# Design review: a nanobody against a Bacteroidia response regulator

The surface this nanobody covers is a largely hydrophobic patch on a response regulator from Bacteroidia, formed by a helix near the start of the chain and a loop leading into a helix near its end. None of these binders has been made or tested, so every structure and binding effect is a prediction.

Target sequence: MADENNTLLYVDDESINLMLFDKLFSKNYNVITAESGFKALDLMQKHPEIKLIFSDMKMPEMNGIEFIKKAQQQYSDKCYYIISGYEINDEIDEALTKGLISDYFKKPFNMVELNNAIQKNLEQ

Starting nanobody: QVQLVESGGGLVQAGGSLRLSCAASGRTFSIIIMGWFRQAPGKEREIVGAIILALQLVYYADSVRGRVTISRDYAQNTVYLQMNSLKPEDTAVYYCAATGDFDVDGLEEPGMYNYWGQGTQVTVSS

Co-folded model of the target and the binder:
Amino acid sequence: MADENNTLLYVDDESINLMLFDKLFSKNYNVITAESGFKALDLMQKHPEIKLIFSDMKMPEMNGIEFIKKAQQQYSDKCYYIISGYEINDEIDEALTKGLISDYFKKPFNMVELNNAIQKNLEQ
Amino acid sequence: QVQLVESGGGLVQAGGSLRLSCAASGRTFSIIIMGWFRQAPGKEREIVGAIILALQLVYYADSVRGRVTISRDYAQNTVYLQMNSLKPEDTAVYYCAATGDFDVDGLEEPGMYNYWGQGTQVTVSS
């Protein structure tokens, strides 16, 4: 059985960002996109093969940290990352300290650093 | 139509730093990717780095990785290239480029970019 890809979930409320991320990373990975934390939780139930989750921090109704807190309750075996346009804040710092997220990326985020994080998880 | 204007070039000692700016004007909403290229005398134009604007995702060429940073000023349609630890090998004309064509495989290819600035000279003395 070919383990062709690790499956990524990208969560962002802006549809253009979902399309761009999908187009960029689908050449090397299986990419699932979600337009909200609520949709992301539904997709995680349907797709247990999702291994890595990248979430934008700022989203309406449920921000990235709130989404990850809920997801961690049932999917603690996944790796979670925050992508933020702001400097690290108390909420992100607390999430890192508690191990709720593996790391965060400040926008503009580096394609090589993102790929390295994905590849590091492939080694496990 | 889009116009790109680079600025910030000049003469700098090895080990020094420069920040280049690229101001975009015109119908800039159609731009998806902005890139920085350079061309040394007798060489072909090569990628330095690029940014996918909406995603705010950046790519850097291996030759400059760890020494350059691309950033963006939302308010002024300006992209910056911060260059540190400059070497004589970085001497080149630096060009800003932009495209509305979304082809991630062509990110490093000059031919994929529709708009170009006139270039700014960077000279790194030893």
């Amino acid at each position: 059985m070919a383990d062709e890809n690790n499956t990524l979930l990208y969560v962002d409320d802006e549809s253009i960002n979902l399309m761009l991320f999908d187009k960029l990373f689908s050449k090397n990975y299986n990419v699932i996109t979600a337009e909200s934390g609520f949709k992301a939780l539904d997709l995680m139930q349907k797709h247990p093969e999702i291994k890595l989750i990248f979430s934008d921090m700022k989203m309406p109704e449920m921000n990235g940290i709130e989404f990850i807190k809920k997801a961690q309750q049932q999917y603690s075996d996944k790796c979670y990352y925050i992508i933020s346009g702001y400097e690290i804040n108390d909420e992100i710092d607390e999430a890192l300290t508690k191990g709720l997220i593996s790391d965060y990326f400040k926008k503009p985020f580096n394609m090589v650093e993102l790929n390295n994080a994905i590849q590091k998880n492939l080694e496990q | 139509q889009v116009q790109l204007v680079e600025s910030g070039g000049g003469l700098v000692q090895a080990g020094g730093s420069l920040r280049l700016s690229c101001a975009a004007s015109g119908r800039t909403f159609s731009i998806i990717i902005m890139g920085w290229f350079r061309q040394a005398p007798g060489k072909e134009r090569e990628i330095v780095g690029a940014i996918i604007l909406a995603l705010q995702l950046v790519y850097y060429a291996d030759s400059v990785r760890g020494r350059v940073t691309i950033s963006r000023d939302y308010a002024q349609n300006t992209v910056y290239l911060q260059m540190n630890s400059l070497k004589p090998e970085d001497t080149a004309v630096y060009y800003c480029a932009a495209t509305g064509d979304f082809d991630v495989d062509g990110l490093e290819e000059p031919g994929m970019y529709n708009y170009w600035g006139q270039g700014t000279q960077v000279t790194v003395s030893s």

Numbering is sequential along each chain and follows no antibody scheme. At the start, the binder's CDR2 lies across the target's Ile16, Asn17, Leu20, Phe21 and Leu24 and pairs, backbone to backbone, with its Phe109 and Met111. CDR3 reaches along the target helix to Lys23 and on to Lys27. Each step makes replacements in the working design, the best binder so far.

## Step 1: Val58→Tyr

The binder's Val58 in CDR2 rests against target Asn110 and makes backbone hydrogen bonds to Phe109 and Met111. With Val58→Tyr, the binder is predicted to hold the target far less firmly. No credible pose emerges, perhaps because a large ring does not fit beside the paired backbones. Val58 stays.

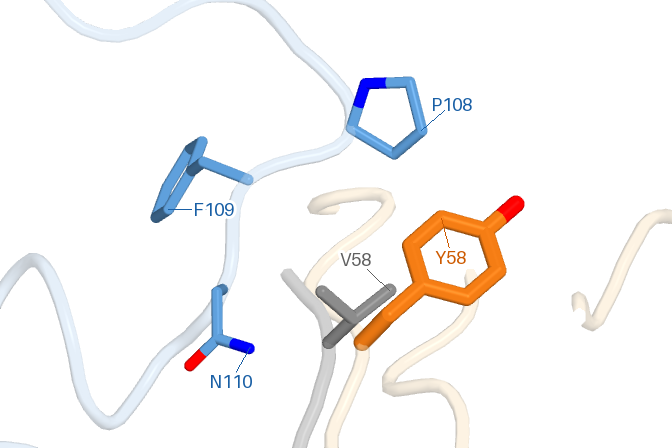
Val58→Tyr near target Pro108, Phe109 and Asn110, with the old side chain gray, the new one orange and target residues blue. These views use one predicted model apiece and draw its polar contacts as dashes; the discussion ignores those that don't recur across predictions.

## Step 2: Ile32→Val, Leu107→Phe, Met112→Ala

The binder's Ile32 in CDR1 grazes target Leu20. In CDR3, Leu107 grazes target Met111, and Met112 has no lasting contact. When these replacements are introduced, the modelled complex is tighter.

Phe107 now packs against target Met111, and the binder's Val104 picks up target Lys23. Val32 and Ala112 contribute as little contact as their predecessors. An aromatic ring against methionine is a plausible source of the gain, though it is not tested alone. All three replacements enter the working design.

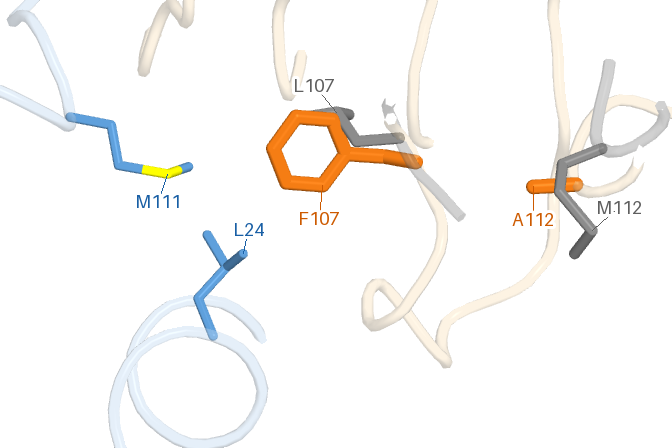
Leu107→Phe and Met112→Ala, with target Leu24 and Met111.

## Step 3: Ile52→Phe, Ala54→Lys, Asp103→Arg

The binder's Ile52 sits on target Leu20 and Leu24, Ala54 touches target Ile16, and Asp103 has no regular partner. The model says these replacements weaken the interface.

Lys54 keeps Ile16 and forms a salt bridge with target Glu14, while Arg103 finds nothing. Phe52 loses Leu20, and the binder's Leu57 and Phe107 lose target Phe25 and Met111, respectively. The lost packing seems to outweigh the new charge pair, and the set is dropped.

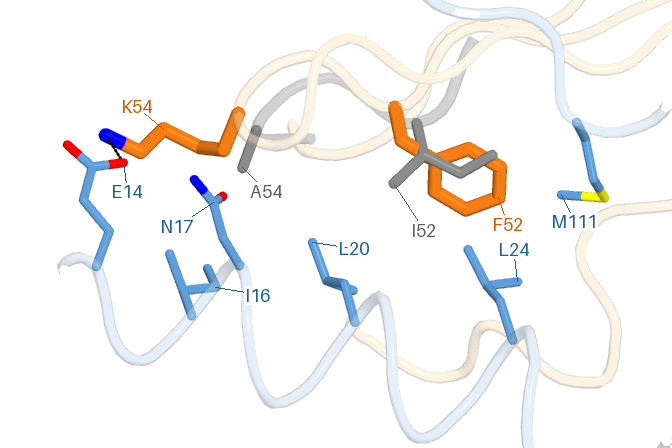
Ala54→Lys and Ile52→Phe, with target Glu14, Ile16, Leu20 and Leu24.

## Step 4: Leu55→Tyr, Gln56→Glu, Val104→Glu

The binder's Leu55 nests among target Tyr10, Asn17, Leu20 and Phe21. Gln56 lies along target Lys107 and Pro108 and pairs with the Phe109 backbone, while Val104 covers target Lys23 and Leu24. With these replacements, the binder's predicted hold is far weaker.

The model cannot place the variant reliably. Polar or charged groups on hydrophobic surface may be the cause, but the replacements cannot be separated. None is kept.

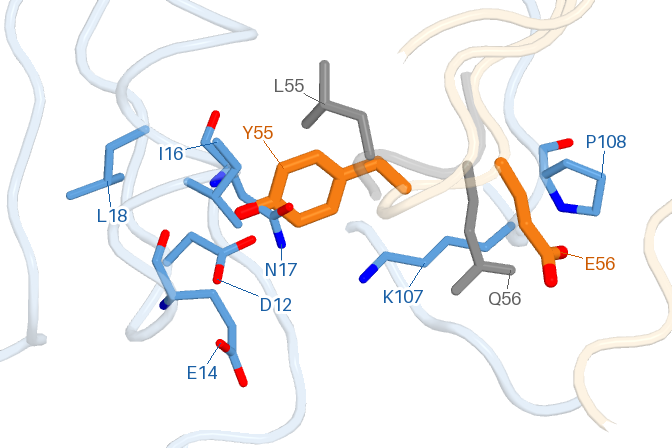
Leu55→Tyr and Gln56→Glu laid onto the earlier design's pose, near target Ile16, Asn17, Lys107 and Pro108.

## Step 5: Val32→Phe

The binder's Val32 only brushes target Leu20. When Val32→Phe is introduced, the predicted complex is weaker. The ring reaches target Ile16, but the binder's Ala54 loses that same residue, so one contact appears to be traded for another. The working design keeps valine.

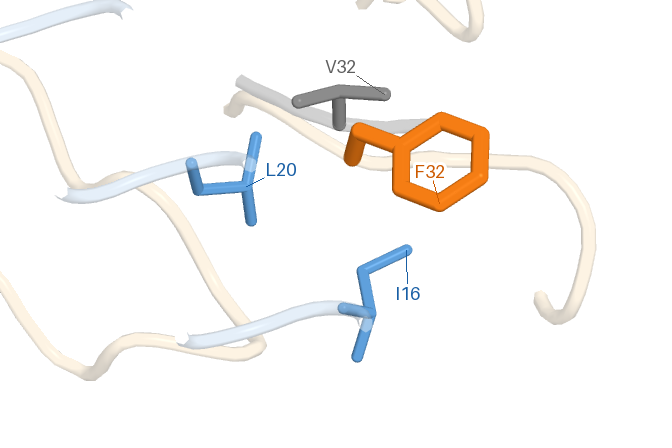
Val32→Phe, with target Ile16 and Leu20.

## Step 6: Leu55→His

The binder's Leu55 fills the hollow lined by target Tyr10, Asn17, Leu20 and Phe21. The model says Leu55→His greatly weakens the interface, leaving no dependable pose. Histidine is flat and polar, and probably matches this mostly nonpolar hollow less well than a branched aliphatic chain. Leucine remains.

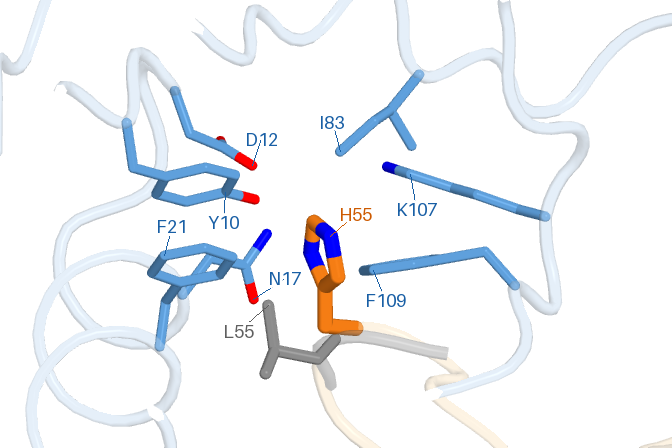
Leu55→His laid onto the earlier design's pose, among target Tyr10, Asn17, Phe21 and Phe109.

## Step 7: Ala54→Thr, Val58→Gly, Val104→Met

The binder's Ala54 touches target Ile16, and Val104 touches target Lys23 and Leu24. Val58 packs against target Pro108 and Asn110 alongside its backbone bonds. With these replacements, the binder is expected to hold the target much less firmly.

No convincing complex forms. Glycine removes a side chain and could loosen the paired backbone, though the other changes may contribute. The set is discarded.

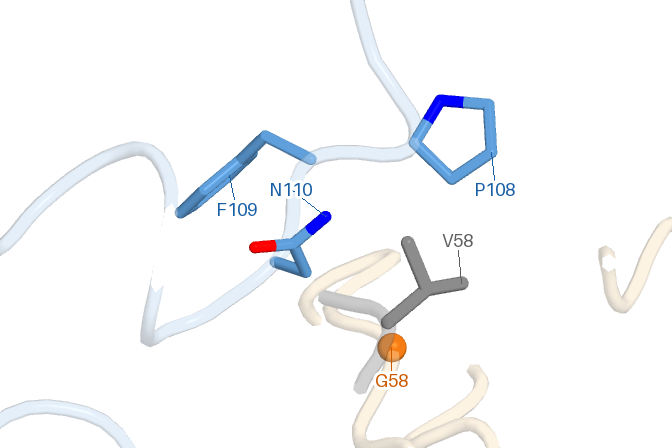
Val58→Gly, with target Pro108, Phe109 and Asn110.

## Step 8: Leu55→Phe, Val104→Trp, Asp105→Lys

The binder's Leu55 occupies its hollow, Val104 rests on target Lys23 and Leu24, and Asp105 forms a salt bridge with target Lys27. When these replacements are introduced, the modelled complex is far weaker.

The pose is uncertain. Larger rings may crowd the helix, and Lys105 would put a positive charge beside Lys27. The working design is unchanged.

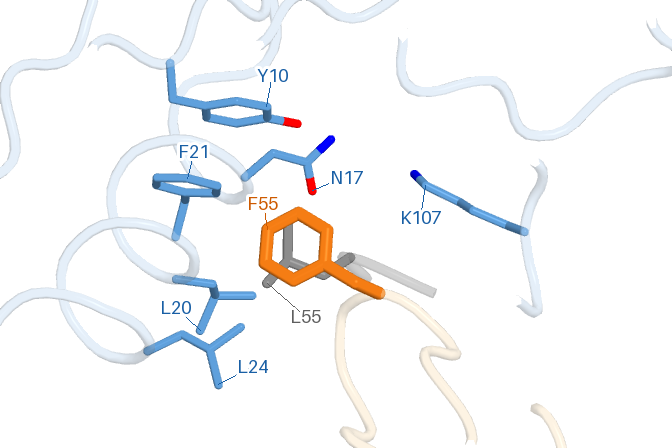
Leu55→Phe, with target Tyr10, Asn17, Leu20 and Phe21.

## Step 9: Gln56→Glu, Val58→Ile, Val104→Phe

The binder's Gln56 and Val58 run along the target loop from Lys107 to Met111, and Val104 meets target Lys23 and Leu24. The model says these replacements weaken the interface.

The backbone pairing survives, and Glu56 keeps glutamine's contacts without forming a salt bridge to Lys107. Ile58 loses Asn110, while Phe104 loses Leu24 but bonds to Lys23 through its backbone. Elsewhere, the binder's Val32 gains target Leu20 as Ile52 loses it, and Ala54 leaves target Ile16. The bulkier side chains may shift the fit, and the set is rejected.

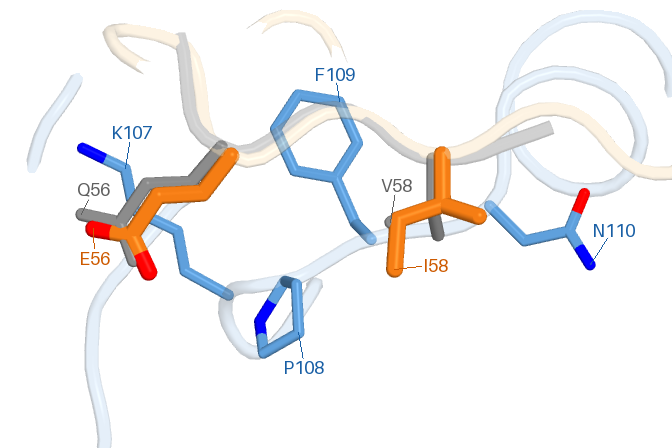
Val58→Ile and Gln56→Glu, with target Lys107, Pro108, Phe109 and Asn110.

## Step 10: Gln56→Ser

The binder's Gln56 lies against target Lys107 and Pro108 and bonds to the Phe109 backbone. With Gln56→Ser, the binder is predicted to hold the target less firmly.

Serine keeps these contacts, but the binder's Ile52 loses target Leu20 and Val58 loses Pro108. The longer glutamine may help seat the whole loop, and it is retained.

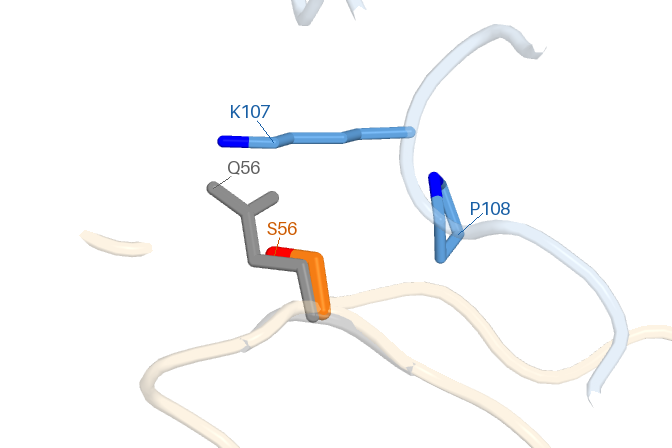
Gln56→Ser, with target Lys107 and Pro108.

## Step 11: Ile52→Lys

The binder's Ile52 covers target Leu20 and Leu24. When Ile52→Lys is introduced, the predicted complex is much weaker, with no trustworthy pose. Burying a charge against leucines is costly, which is the likely explanation. Ile52 stays.

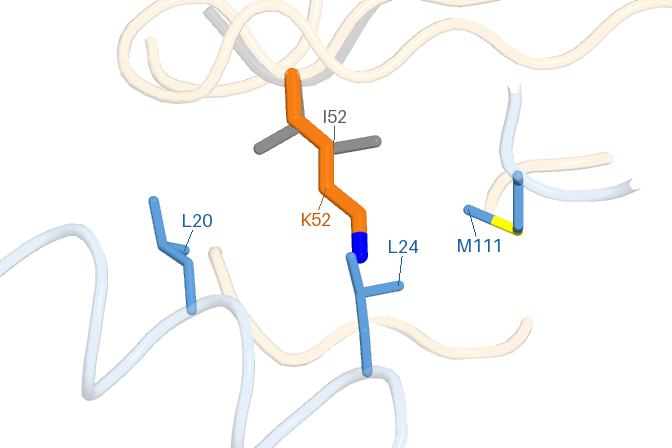
Ile52→Lys laid onto the earlier design's pose, near target Leu20, Leu24 and Met111.

## Step 12: Leu57→Trp, Phe102→Tyr, Asp105→Gln

The binder's Leu57 meets target Phe25, Phe109 and Met111. Phe102 lies on target Ile16, Met19 and Lys23, and Asp105 pairs with target Lys27. The model says these replacements weaken the interface severely.

Trp57 keeps leucine's partners and adds target Phe21, Leu24 and Leu114. However, Tyr102 loses Lys23, and Gln105 trades the salt bridge for a hydrogen bond to the Lys23 backbone. The binder's Ile52 and Ala54 also lose target Leu20 and Ile16. Tryptophan may wedge the surfaces apart despite its wider reach. Nothing carries forward.

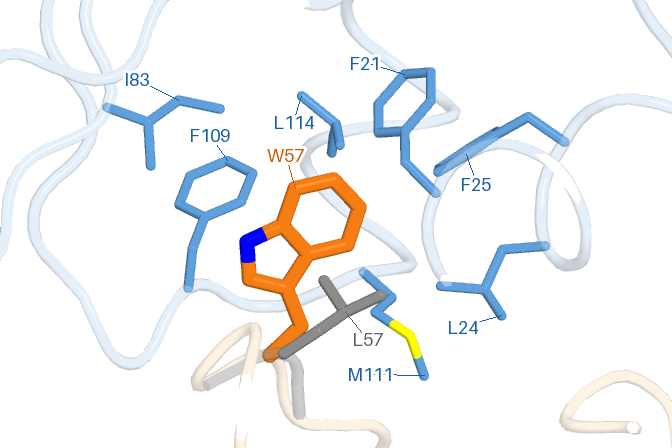
Leu57→Trp, with target Phe21, Leu24, Phe25, Phe109, Met111 and Leu114.

## Step 13: Val58→Thr

The binder's Val58 packs against target Pro108 and Asn110 while pairing with the loop backbone. With Val58→Thr, the binder's computed hold is less firm.

Threonine preserves the pairing and adds a hydrogen bond to the target's Phe109 backbone. It gives up valine's packing, and the binder's Ile52 loses target Leu20. The shapes are similar, so a methyl group seems more useful here than a hydroxyl. Valine is kept.

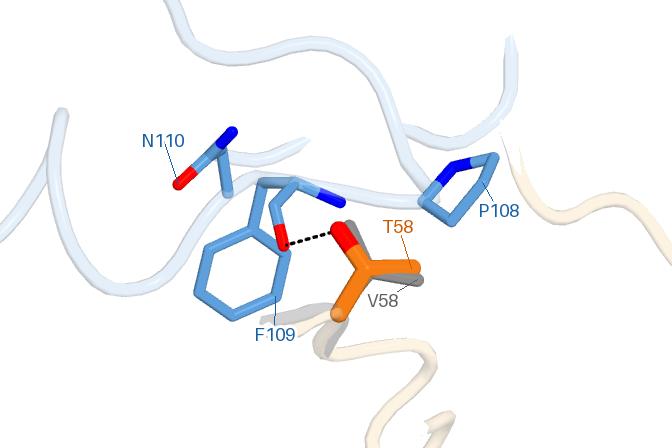
Val58→Thr, with target Pro108, Phe109 and Asn110.

## Step 14: Val32→Ala, Val58→Thr, Asp103→Ser, Asp105→Asn

The binder's Val32 skims target Leu20, Val58 lines the target loop, Asp103 has no stable contact, and Asp105 bridges to target Lys27. When these replacements are introduced, the modelled complex is far weaker.

Thr58 behaves as in step 13, Ala32 and Ser103 make no lasting contact, and Asn105 only brushes target Lys23 and Lys27. The binder's Ile52 and Ala54 lose target Leu20 and Ile16. The missing salt bridge may add to the cost of threonine, and the set is dropped.

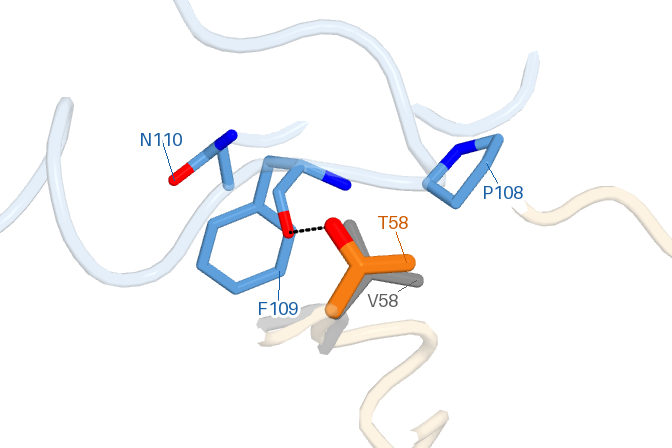
Val58→Thr beside target Pro108, Phe109 and Asn110.

## Step 15: Val32→Ile, Ile52→Tyr, Leu57→Arg

The binder's Val32 grazes target Leu20, Ile52 covers target Leu20 and Leu24, and Leu57 meets target Phe25, Phe109 and Met111. The model says these replacements greatly weaken the interface.

No reliable pose remains. Ile32 was present in the starting design, so suspicion falls on the bulk of Tyr52 and the charge of Arg57 on hydrophobic surface. None is adopted.

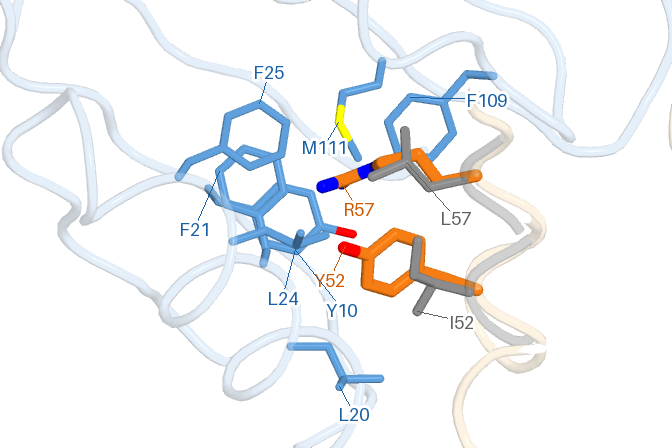
Leu57→Arg and Ile52→Tyr laid onto the earlier design's pose, near target Leu20, Leu24, Phe25, Phe109 and Met111.

## Step 16: Val32→Phe, Leu57→Ala, Phe102→Pro, Asn114→Asp

The binder's Val32 skims target Leu20, and Leu57 touches target Phe25, Phe109 and Met111. Phe102 covers target Ile16, Met19 and Lys23, while Asn114 has no steady partner. With these replacements, the binder is predicted to hold the target more firmly.

Phe32 reaches Ile16, Ala57 keeps Phe109 and Met111, Pro102 lightly touches Leu20 and Lys23, and Asp114 stays clear. The binder's Ile52 gains target Met111, and its Tyr59 gains target Val112.

Phe32 alone was unfavorable in step 5, so context matters. Removing the ring at 102 may free Ile16 for it, and the smaller Ala57 may let CDR2 settle closer. All four replacements join the working design.

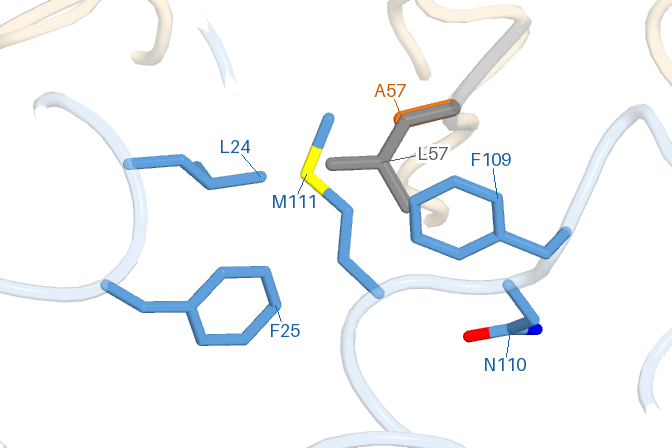
Leu57→Ala, with target Leu24, Phe25, Phe109 and Met111.

## Step 17: Ile33→Val

The binder's Ile33 in CDR1 has no sustained contact with the target. When Ile33→Val is introduced, the predicted complex is tighter.

Valine makes no contact either. The binder's Val104 moves from target Lys23 to Leu20, Phe107 gains target Leu24, and Ala54 loses target Ile16. The effect appears indirect, perhaps through how the binder's loops sit against one another. Val33 is carried forward.

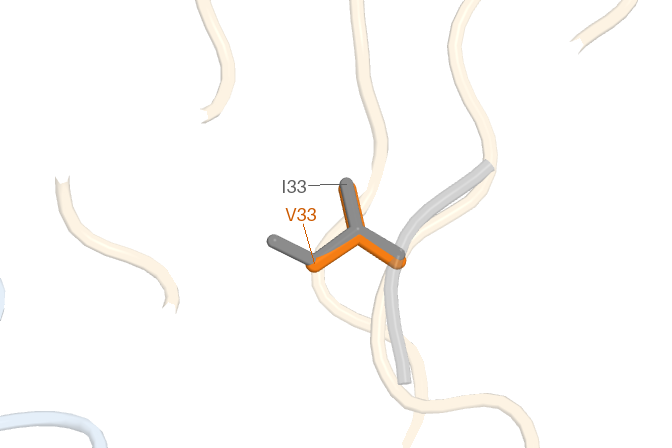
Ile33→Val, with no target residue close enough to be drawn.

## Step 18: Gln56→Tyr, Ala57→Leu, Val58→Ile, Asp105→Trp

The binder's Gln56, Ala57 and Val58 follow the target from Lys107 to Met111, and Asp105 rests against target Lys27. The model says these replacements weaken the interface sharply.

The variant has no well-defined pose. Every side chain grows, which may crowd the backbone pairing or the contact at Lys27. The working design stands.

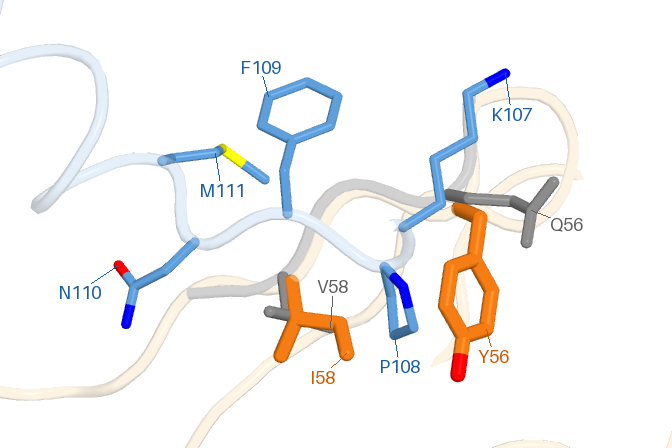
Val58→Ile and Gln56→Tyr laid onto the earlier design's pose, along target Lys107 to Met111.

## The final design

The best design overall comes from step 17. It differs from the start by Ile32→Phe, Ile33→Val, Leu57→Ala, Phe102→Pro, Leu107→Phe, Met112→Ala and Asn114→Asp. Its predicted binding is far stronger than that of the start, and its interface is modelled with confidence.

Final nanobody: QVQLVESGGGLVQAGGSLRLSCAASGRTFSIFVMGWFRQAPGKEREIVGAIILALQAVYYADSVRGRVTISRDYAQNTVYLQMNSLKPEDTAVYYCAATGDPDVDGFEEPGAYDYWGQGTQVTVSS

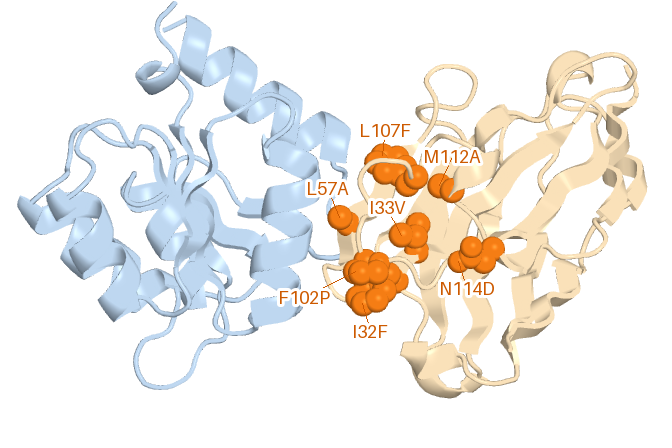
The final complex, with the target pale blue, the binder pale orange and the side chains that differ from the start as orange spheres.

## What this target wants

The predictions favor a CDR2 whose residues 56 and 58 pair with the target backbone at Phe109 and Met111. Glutamine is preferred to serine at binder position 56, and valine to threonine or tyrosine at 58. Binder Leu55 suits the hollow by target Asn17, Leu20 and Phe21, and Ile52 suits target Leu20 and Met111. A small alanine works at 57, at least with its step 16 partners, and binder Tyr59 extends the contact to target Val112.

Around this core, the models favor hydrophobic cover: binder Phe32 on target Ile16 and Leu20 (with proline at 102), Val104 on Leu20 and Leu24, and Phe107 on Leu24 and Met111. Valine at 33 helps without touching the target. Aspartate is the cautious choice at binder position 105, although it is never replaced alone and finally rests against target Lys27 without the earlier salt bridge.

The predictions argue against charged or polar side chains on the hydrophobic patch, and against rings at binder positions 52, 55, 57 and 58, though several of these appear only in combinations. They also discourage gaining a hydrogen bond or salt bridge at the expense of close packing.